Biochemist: A glutamate on a helix, with a run of small and greasy side chains beside it, marks this site on the stress responsive protein from Clostridia. The binder is a nanobody.

The target reads: MIRHIVMWSFPEQAEGADKKANMSKIREALLALRPIIPEILEMEIGEDIGIGRDTWDMVLITCFADAQALNVYQNHPAHKAVSAFVAKVRQNRACVDFTIPPRLGPSIR

The starting nanobody reads: DVQLVESGGGLVQPGGSLRLSCAASESIAGVSMLAWYRQGPGEQRELVAVILGRSVLLYADSVKGRFTISRDNAKNMVYLLMSNLRPEDTAVYYCNRNGKPPWGQGTQVTVSS

The two are predicted to dock like this:
Amino acid sequence: MIRHIVMWSFPEQAEGADKKANMSKIREALLALRPIIPEILEMEIGEDIGIGRDTWDMVLITCFADAQALNVYQNHPAHKAVSAFVAKVRQNRACVDFTIPPRLGPSIR
Amino acid sequence: DVQLVESGGGLVQPGGSLRLSCAASESIAGVSMLAWYRQGPGEQRELVAVILGRSVLLYADSVKGRFTISRDNAKNMVYLLMSNLRPEDTAVYYCNRNGKPPWGQGTQVTVSS
Repeated sequence: MIRHIVMWSFPEQAEGADKKANMSKIREALLALRPIIPEILEMEIGEDIGIGRDTWDMVLITCFADAQALNVYQNHPAHKAVSAFVAKVRQNRACVDFTIPPRLGPSIR
Repeated sequence: DVQLVESGGGLVQPGGSLRLSCAASESIAGVSMLAWYRQGPGEQRELVAVILGRSVLLYADSVKGRFTISRDNAKNMVYLLMSNLRPEDTAVYYCNRNGKPPWGQGTQVTVSS
């Protein structure tokens, strides 16, 4: 299985909205992908709690069966639309893709 | 199964406007993705505009600022208001839910002088 983790930082203003509004739009858009893209086995979205040093603003944590499933997700039209919006409103992006052992039973979060 | 029927296409000059309509046979309230796609001759079907979740509106870069997607849940309608049309917008336009079959017949939009 593959864990796909993306982190972003955002400017205080972008695309006619403040950081909070843009992050809320991104959360809603990402969550709406779950019922559309069955390759997404797990999805968790976190916002920084604001007490650390050098922290960014938002994290997406996902899981896919293999590299092909990740590729299908990344090339899905709905995902491309979300990614294009995120690219307009974000300051920075970092991504890590790594292998995890296959899961057994209903330990989905 | 929800049937989706597209209408409102036609021949229009460059710079013109059209409103496409999509009638659904059942409620569209709570549908996670309502979208307009288009397919030009010999091309793949591409996403043009989408409503994700309750209120997120996203557009392909090629149509942003010119096209507006909307929904009327009471009438079970999805709309695409197209303005400042260009020859490159010539395609069959499809309304769809959740990016999955079934697909309708589509409605032809032709932008030509």

Structural biologist: All structures and binding effects here are computed, not measured. Numbering runs sequentially along each chain, without an antibody scheme. Each candidate is built on and compared with the best design so far, the reference, and only swaps that improve on it carry forward.

Biochemist: Is p.Gly53Glu with p.Val56Tyr, both in CDR2, harmful or helpful to the complex?

Structural biologist: Very harmful, by prediction. In the reference, Gly53 grazes target Glu28 and Ala32, while Val56 rests against target Lys25, Glu28 and Ala29. The candidate cannot be placed reliably, so its contacts explain nothing, and neither swap can be singled out.

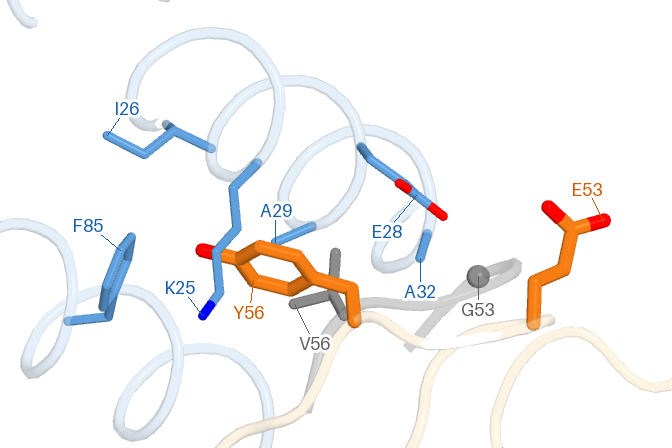
The swaps p.Gly53Glu and p.Val56Tyr are overlaid on the earlier pose, with old side chains gray, new ones orange, and target residues including Lys25, Glu28, Ala29 and Ala32 blue. Only one of the repeated predictions is pictured each time, with dashes for its possible hydrogen bonds; only those that persist from model to model count as bonds in the text.

Biochemist: Tell me whether p.Gly53Asn alone raises binding.

Structural biologist: It doesn't; it lowers predicted binding. Asparagine settles against target Ala32, but binder Arg54 and Ser55 lose their backbone hydrogen bonds to target Glu28. Glycine may allow a loop shape that a side chain disturbs.

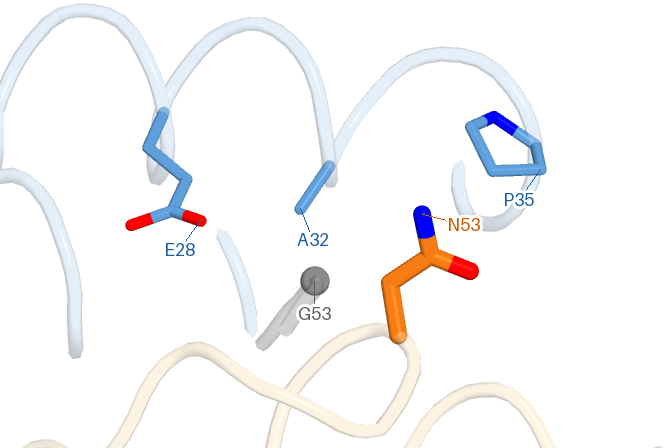
The swap p.Gly53Asn appears with target Glu28, Ala32 and Pro35.

Biochemist: If p.Ser55Tyr goes into CDR2, is the complex more or less stable?

Structural biologist: More stable in the model, so this becomes the reference. Serine's hydrogen bonds to target Glu28 give way to a ring lying against target Lys25 and Glu28. Binder Ser32 also gains a hydrogen bond to the backbone of target Ala32 and contact with target Ile36. These gains may outweigh some lost packing by binder Val56 and Leu58.

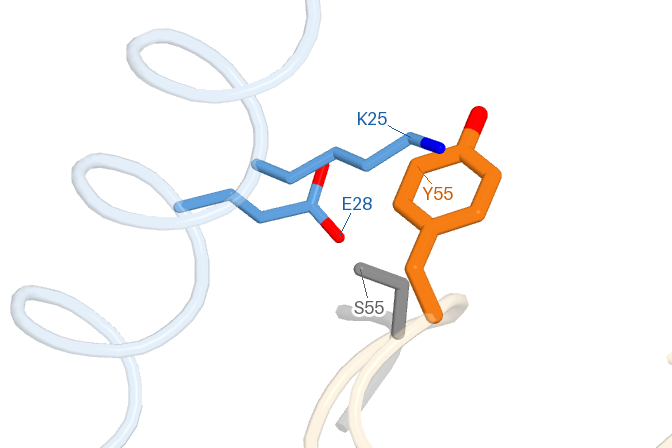
The swap p.Ser55Tyr appears with target Lys25 and Glu28, the old binder overlaid on the new pose.

Biochemist: Up, down or flat: binding after p.Gly99Asp in CDR3?

Structural biologist: Up, as computed, and Asp99 joins Tyr55 in the reference. Glycine has no lasting contact, whereas aspartate reaches target Pro77. The benefit plausibly comes from covering more surface, since no salt bridge appears.

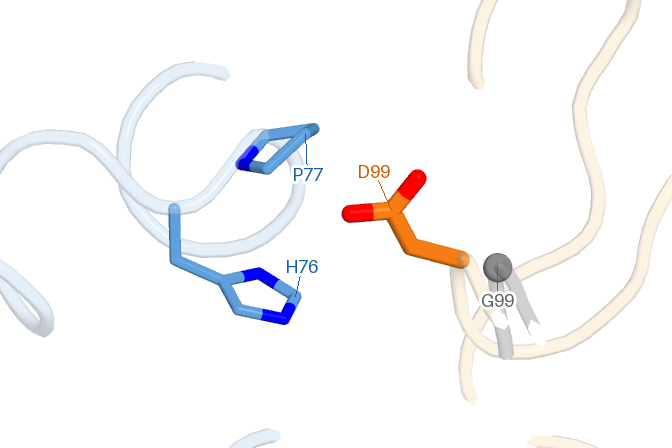
The swap p.Gly99Asp is shown beside target His76 and Pro77.

Biochemist: Does p.Arg54His in CDR2 harm or help?

Structural biologist: It is predicted to harm. Histidine keeps the backbone hydrogen bond to target Glu28, adding packing and further hydrogen bonding there. But arginine's salt bridge to that glutamate disappears, and a mostly neutral histidine probably cannot make up for it.

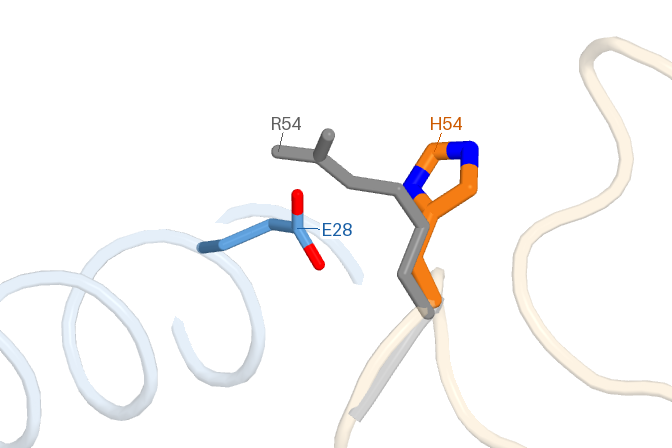
The swap p.Arg54His is drawn with target Glu28.

Biochemist: Do p.Val50Ile and p.Leu57Gly together in CDR2 raise binding?

Structural biologist: They don't; expected binding falls steeply. Binder residue 50 moves from target Ala81 to Pro77, and residue 57 loses its faint touch on Ala81. Binder Met33 and Asp99 come off Pro77, and binder Asn98 leaves target Ile36. Isoleucine may crowd its neighbours or glycine may loosen the strand; the pair doesn't separate these possibilities.

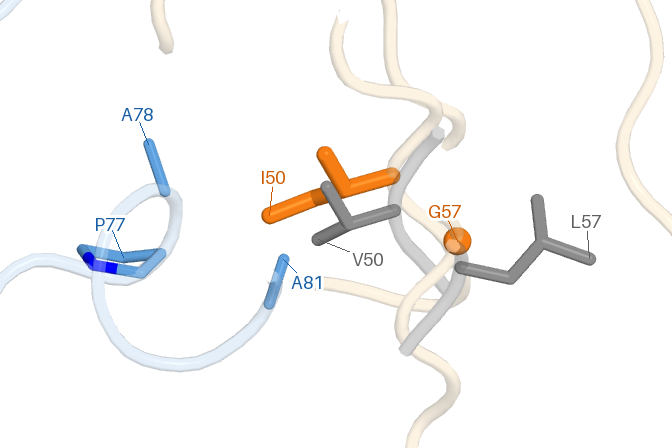
The swaps p.Val50Ile and p.Leu57Gly appear with target Pro77, Ala78 and Ala81.

Biochemist: With p.Tyr55Ser and p.Asp99His, is the complex more or less stable?

Structural biologist: More stable, by prediction, and both enter the reference. Ser55 trades tyrosine's packing for renewed hydrogen bonds to target Glu28, while His99 extends aspartate's contact with target Pro77 to include His76. Binder Ser32 loses its hold, but binder Met33 and Leu47 gain contact with target Ile36 and Pro77, respectively. This comparison alone cannot divide the credit.

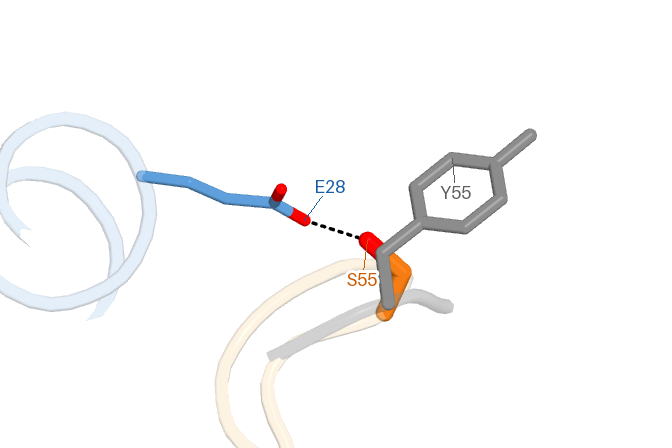
The swap p.Tyr55Ser appears with target Glu28, the old binder overlaid on the new pose.

Biochemist: Is binding up, down or flat after p.Arg54Phe?

Structural biologist: Flat in the model, so arginine stays. In this reference Arg54 holds target Glu28 through a backbone hydrogen bond without a salt bridge, and phenylalanine preserves that bond. That may be why losing the charge costs nothing here.

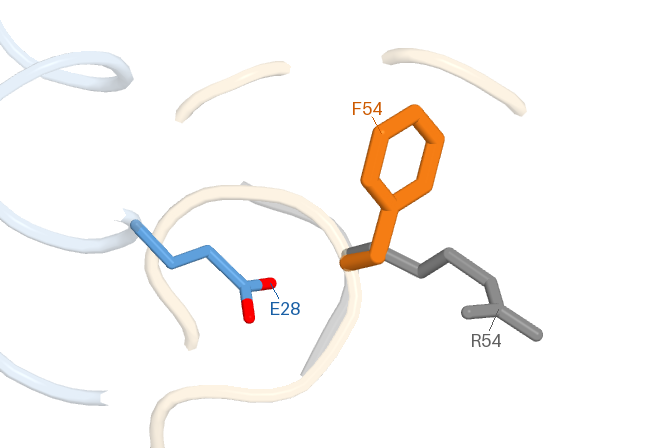
The swap p.Arg54Phe is shown beside target Glu28.

Biochemist: Is p.Asn98Asp in CDR3 harmful or helpful?

Structural biologist: Neither; it is computed to be roughly neutral, and asparagine stays. These similarly shaped side chains both lean on target Ile36, suggesting that the contact is indifferent to the added charge.

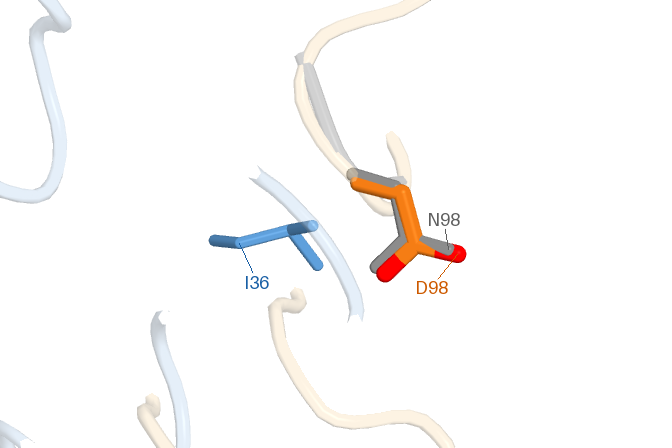
The swap p.Asn98Asp is drawn with target Ile36.

Biochemist: Say whether p.Met33Phe in CDR1 raises binding.

Structural biologist: It doesn't; predicted binding drops sharply. Phenylalanine meets target Ile36 and Ala78 as methionine does, while the binder's framework Leu47 loses target Pro77. That hardly explains so large a drop, though a rigid ring may fit less well than a flexible chain.

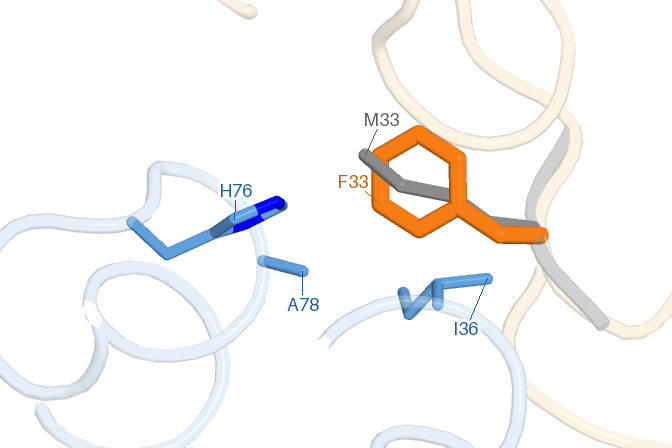
The swap p.Met33Phe appears with target Ile36, His76 and Ala78.

Biochemist: If p.Ser32Asn in CDR1 and p.Gly53Leu go in, is the complex more or less stable?

Structural biologist: Much less stable, as modelled. Asn32 firms up serine's glancing contacts with target Pro35 and Ile36, and Leu53 only brushes target Ala32. Binder Arg54 and Ser55 lose their hydrogen bonds to target Glu28. That echoes p.Gly53Asn, although either swap could contribute.

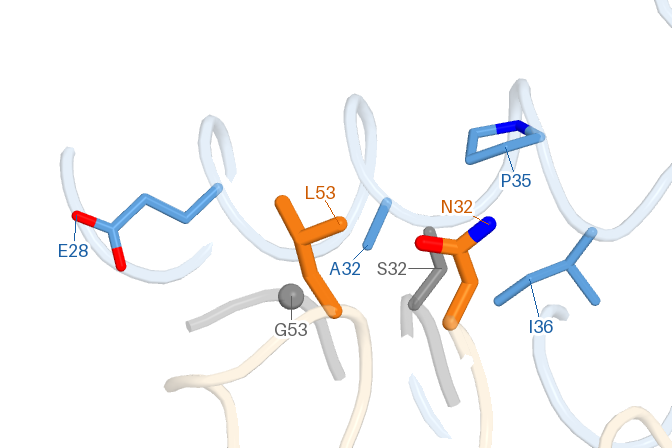
The swaps p.Ser32Asn and p.Gly53Leu appear with target Glu28, Ala32, Pro35 and Ile36.

Biochemist: Up, down or flat after p.Val56Met?

Structural biologist: Predicted binding is far down. Methionine keeps target Lys25 and Ala29 and reaches Phe85, but leaves Glu28. Binder Ser55 also stops hydrogen bonding to that glutamate, so the longer chain may displace the loop.

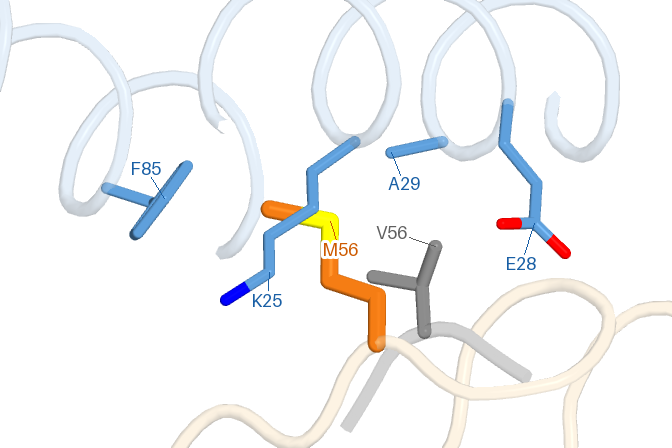
The swap p.Val56Met is shown with target Lys25, Glu28, Ala29 and Phe85.

Biochemist: Does p.Ser55Arg harm or help the complex?

Structural biologist: It does great harm in the prediction. Arginine might seem a natural partner for target Glu28, to which serine hydrogen bonds, but no dependable bound arrangement emerges. There are no new contacts to interpret.

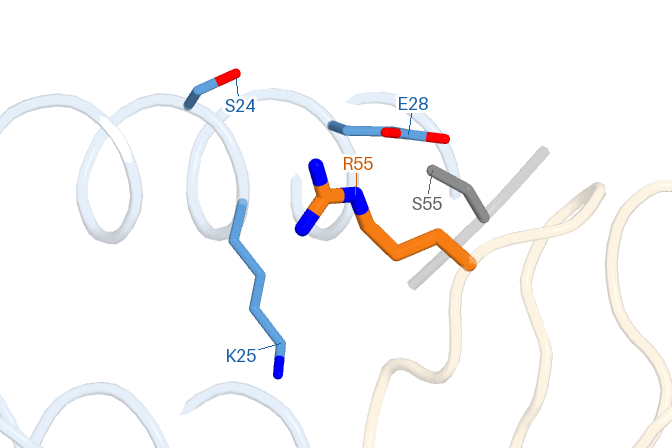
The swap p.Ser55Arg is overlaid on the earlier pose beside target Ser24, Lys25 and Glu28.

Biochemist: Does p.His99Leu raise binding?

Structural biologist: No, it lowers computed binding greatly. Leucine still touches target His76 and Pro77, but binder Leu47 loses Pro77 and binder Leu58 loses target Val82, despite extra packing by binder Ser32. Since aspartate also improves on glycine, this position may prefer a polar side chain.

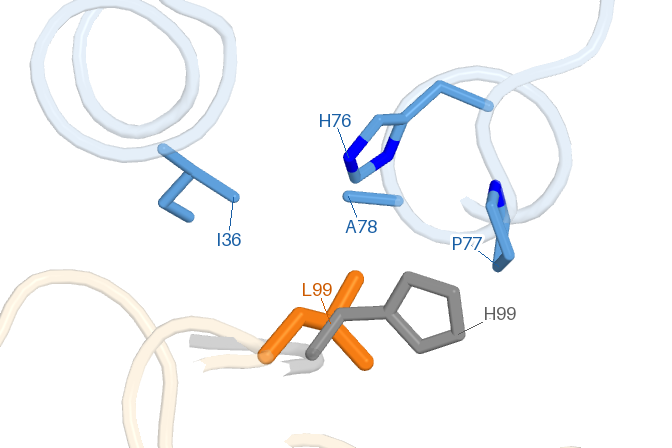
The swap p.His99Leu appears with target Ile36, His76, Pro77 and Ala78.

Biochemist: With p.Leu52Phe in CDR2, is the complex more or less stable?

Structural biologist: Far less stable, by prediction. Leucine covers target Ala29 and Ala32; phenylalanine adds target Leu33, Ala78 and Val82. Yet binder Leu47, Val56 and Leu58 lose target Pro77, Ala29 and Ala81, respectively. The ring may act as a wedge, gaining contacts at its neighbours' expense.

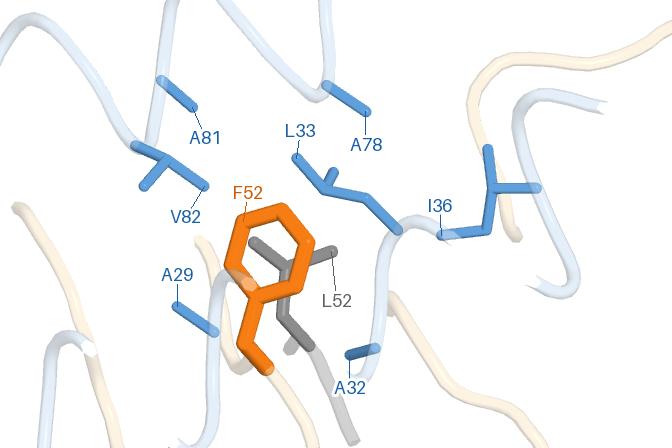
The swap p.Leu52Phe is drawn with target residues including Ala29, Ala32, Leu33, Ala78 and Val82.

Biochemist: Up, down or flat: binding after p.Gly53Lys with p.Ser55Gly?

Structural biologist: Down a long way in the model. Neither new residue keeps a lasting contact, so serine's hydrogen bonds are gone. Binder Arg54 exchanges its backbone bond to target Glu28 for a salt bridge, and binder Val56 leaves target Glu28 and Ala29. Charge pairing apparently cannot replace a closely seated loop.

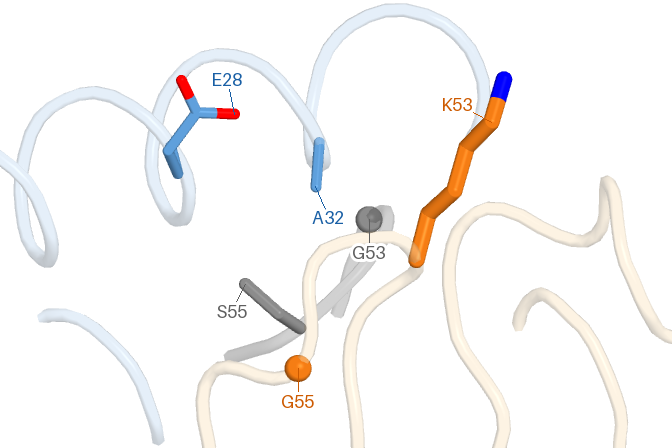
The swaps p.Gly53Lys and p.Ser55Gly appear with target Glu28 and Ala32.

Biochemist: Are p.Ser55Glu and p.Leu58Arg, both in CDR2, harmful or helpful?

Structural biologist: Severely harmful, as computed. Glu55 forms a salt bridge with target Lys25 in place of serine's bonds to target Glu28. Arg58 keeps target Ala81 and adds Ala84, but gives up leucine's contacts with Val82 and Phe85. The nanobody shifts, perhaps from repulsion near Glu28, lost hydrophobic packing, or both.

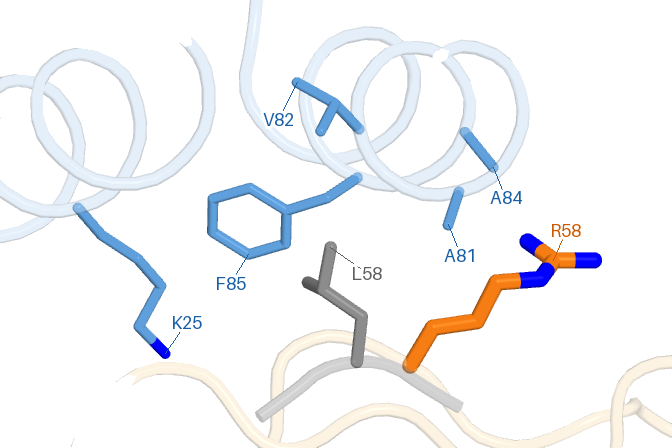
The swap p.Leu58Arg is shown with target Lys25, Ala81, Val82, Ala84 and Phe85.

Biochemist: Tell me whether p.Leu58Asn raises binding.

Structural biologist: It doesn't; expected binding is much weaker. Asparagine keeps target Phe85 and hydrogen bonds to target Lys88, but leaves Ala81 and Val82. The binder again moves, its Met33, Leu47 and Arg54 losing contacts. Leucine's hydrophobic fit probably helps position the whole nanobody.

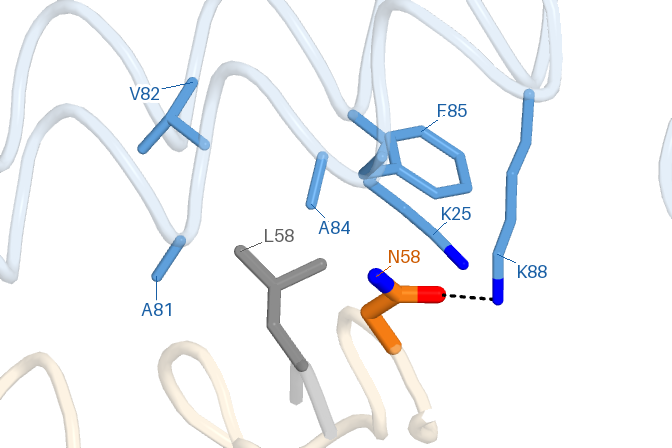
The swap p.Leu58Asn appears with target residues including Ala81, Val82, Phe85 and Lys88.

Biochemist: If p.Val56Ile goes in, is the complex more or less stable?

Structural biologist: Less stable, by prediction. Isoleucine retains valine's contacts with target Lys25, Glu28 and Ala29, but binder Arg54 and Ser55 lose their hydrogen bonds to Glu28. Even one extra carbon seems enough to unseat them.

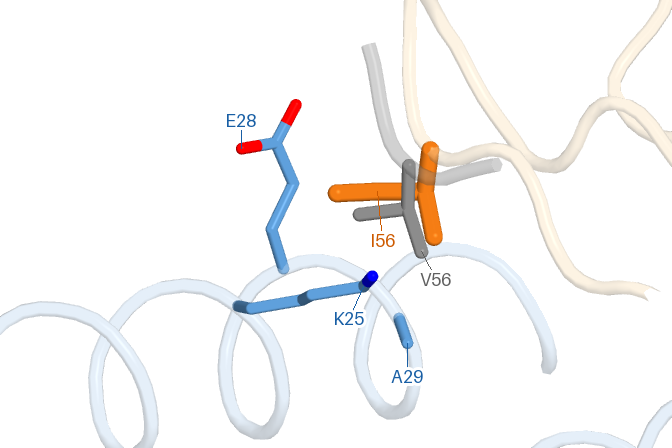
The swap p.Val56Ile is drawn with target Lys25, Glu28 and Ala29.

Biochemist: Which design comes out best overall?

Structural biologist: The one produced by p.Tyr55Ser with p.Asp99His. Because serine is restored, its only net change is p.Gly99His, which therefore accounts for its large predicted advantage over the start. Its interface is modelled with confidence.

Its sequence is: DVQLVESGGGLVQPGGSLRLSCAASESIAGVSMLAWYRQGPGEQRELVAVILGRSVLLYADSVKGRFTISRDNAKNMVYLLMSNLRPEDTAVYYCNRNHKPPWGQGTQVTVSS

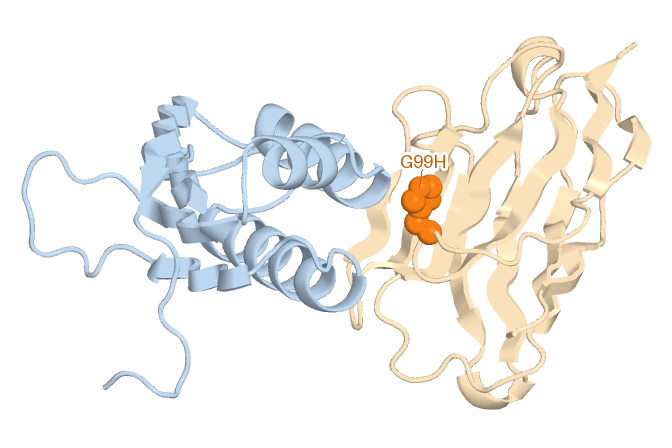
The whole final complex shows the target in pale blue, the binder in pale orange and the p.Gly99His side chain as orange spheres.

Biochemist: So what does this target want from a binder?

Structural biologist: The predictions favor a compact CDR2 that hydrogen bonds to target Glu28 through binder residues 54 and 55, with glycine at 53 and valine at 56. Position 55 accepts serine or tyrosine, and 54 tolerates phenylalanine where arginine makes no salt bridge.

They also favor nonaromatic hydrophobic side chains against the helices: binder Met33 on target Ile36 and Ala78, Leu52 on target Ala29 and Ala32, and Leu58 on target Ala81, Val82 and Phe85. In CDR3, histidine at 99 does best, against target His76 and Pro77. The framework adds Leu47 on Pro77 and salt bridges from Asp61 to target Lys88 and Lys64 to target Glu15, though no swap tests these.

The changes to avoid, by these predictions, are a side chain at binder position 53, extra bulk at 33, 52 or 56, charge at 55, polarity at 58 and leucine at 99. A new contact is often a poor bargain when it pulls neighbouring residues off the target.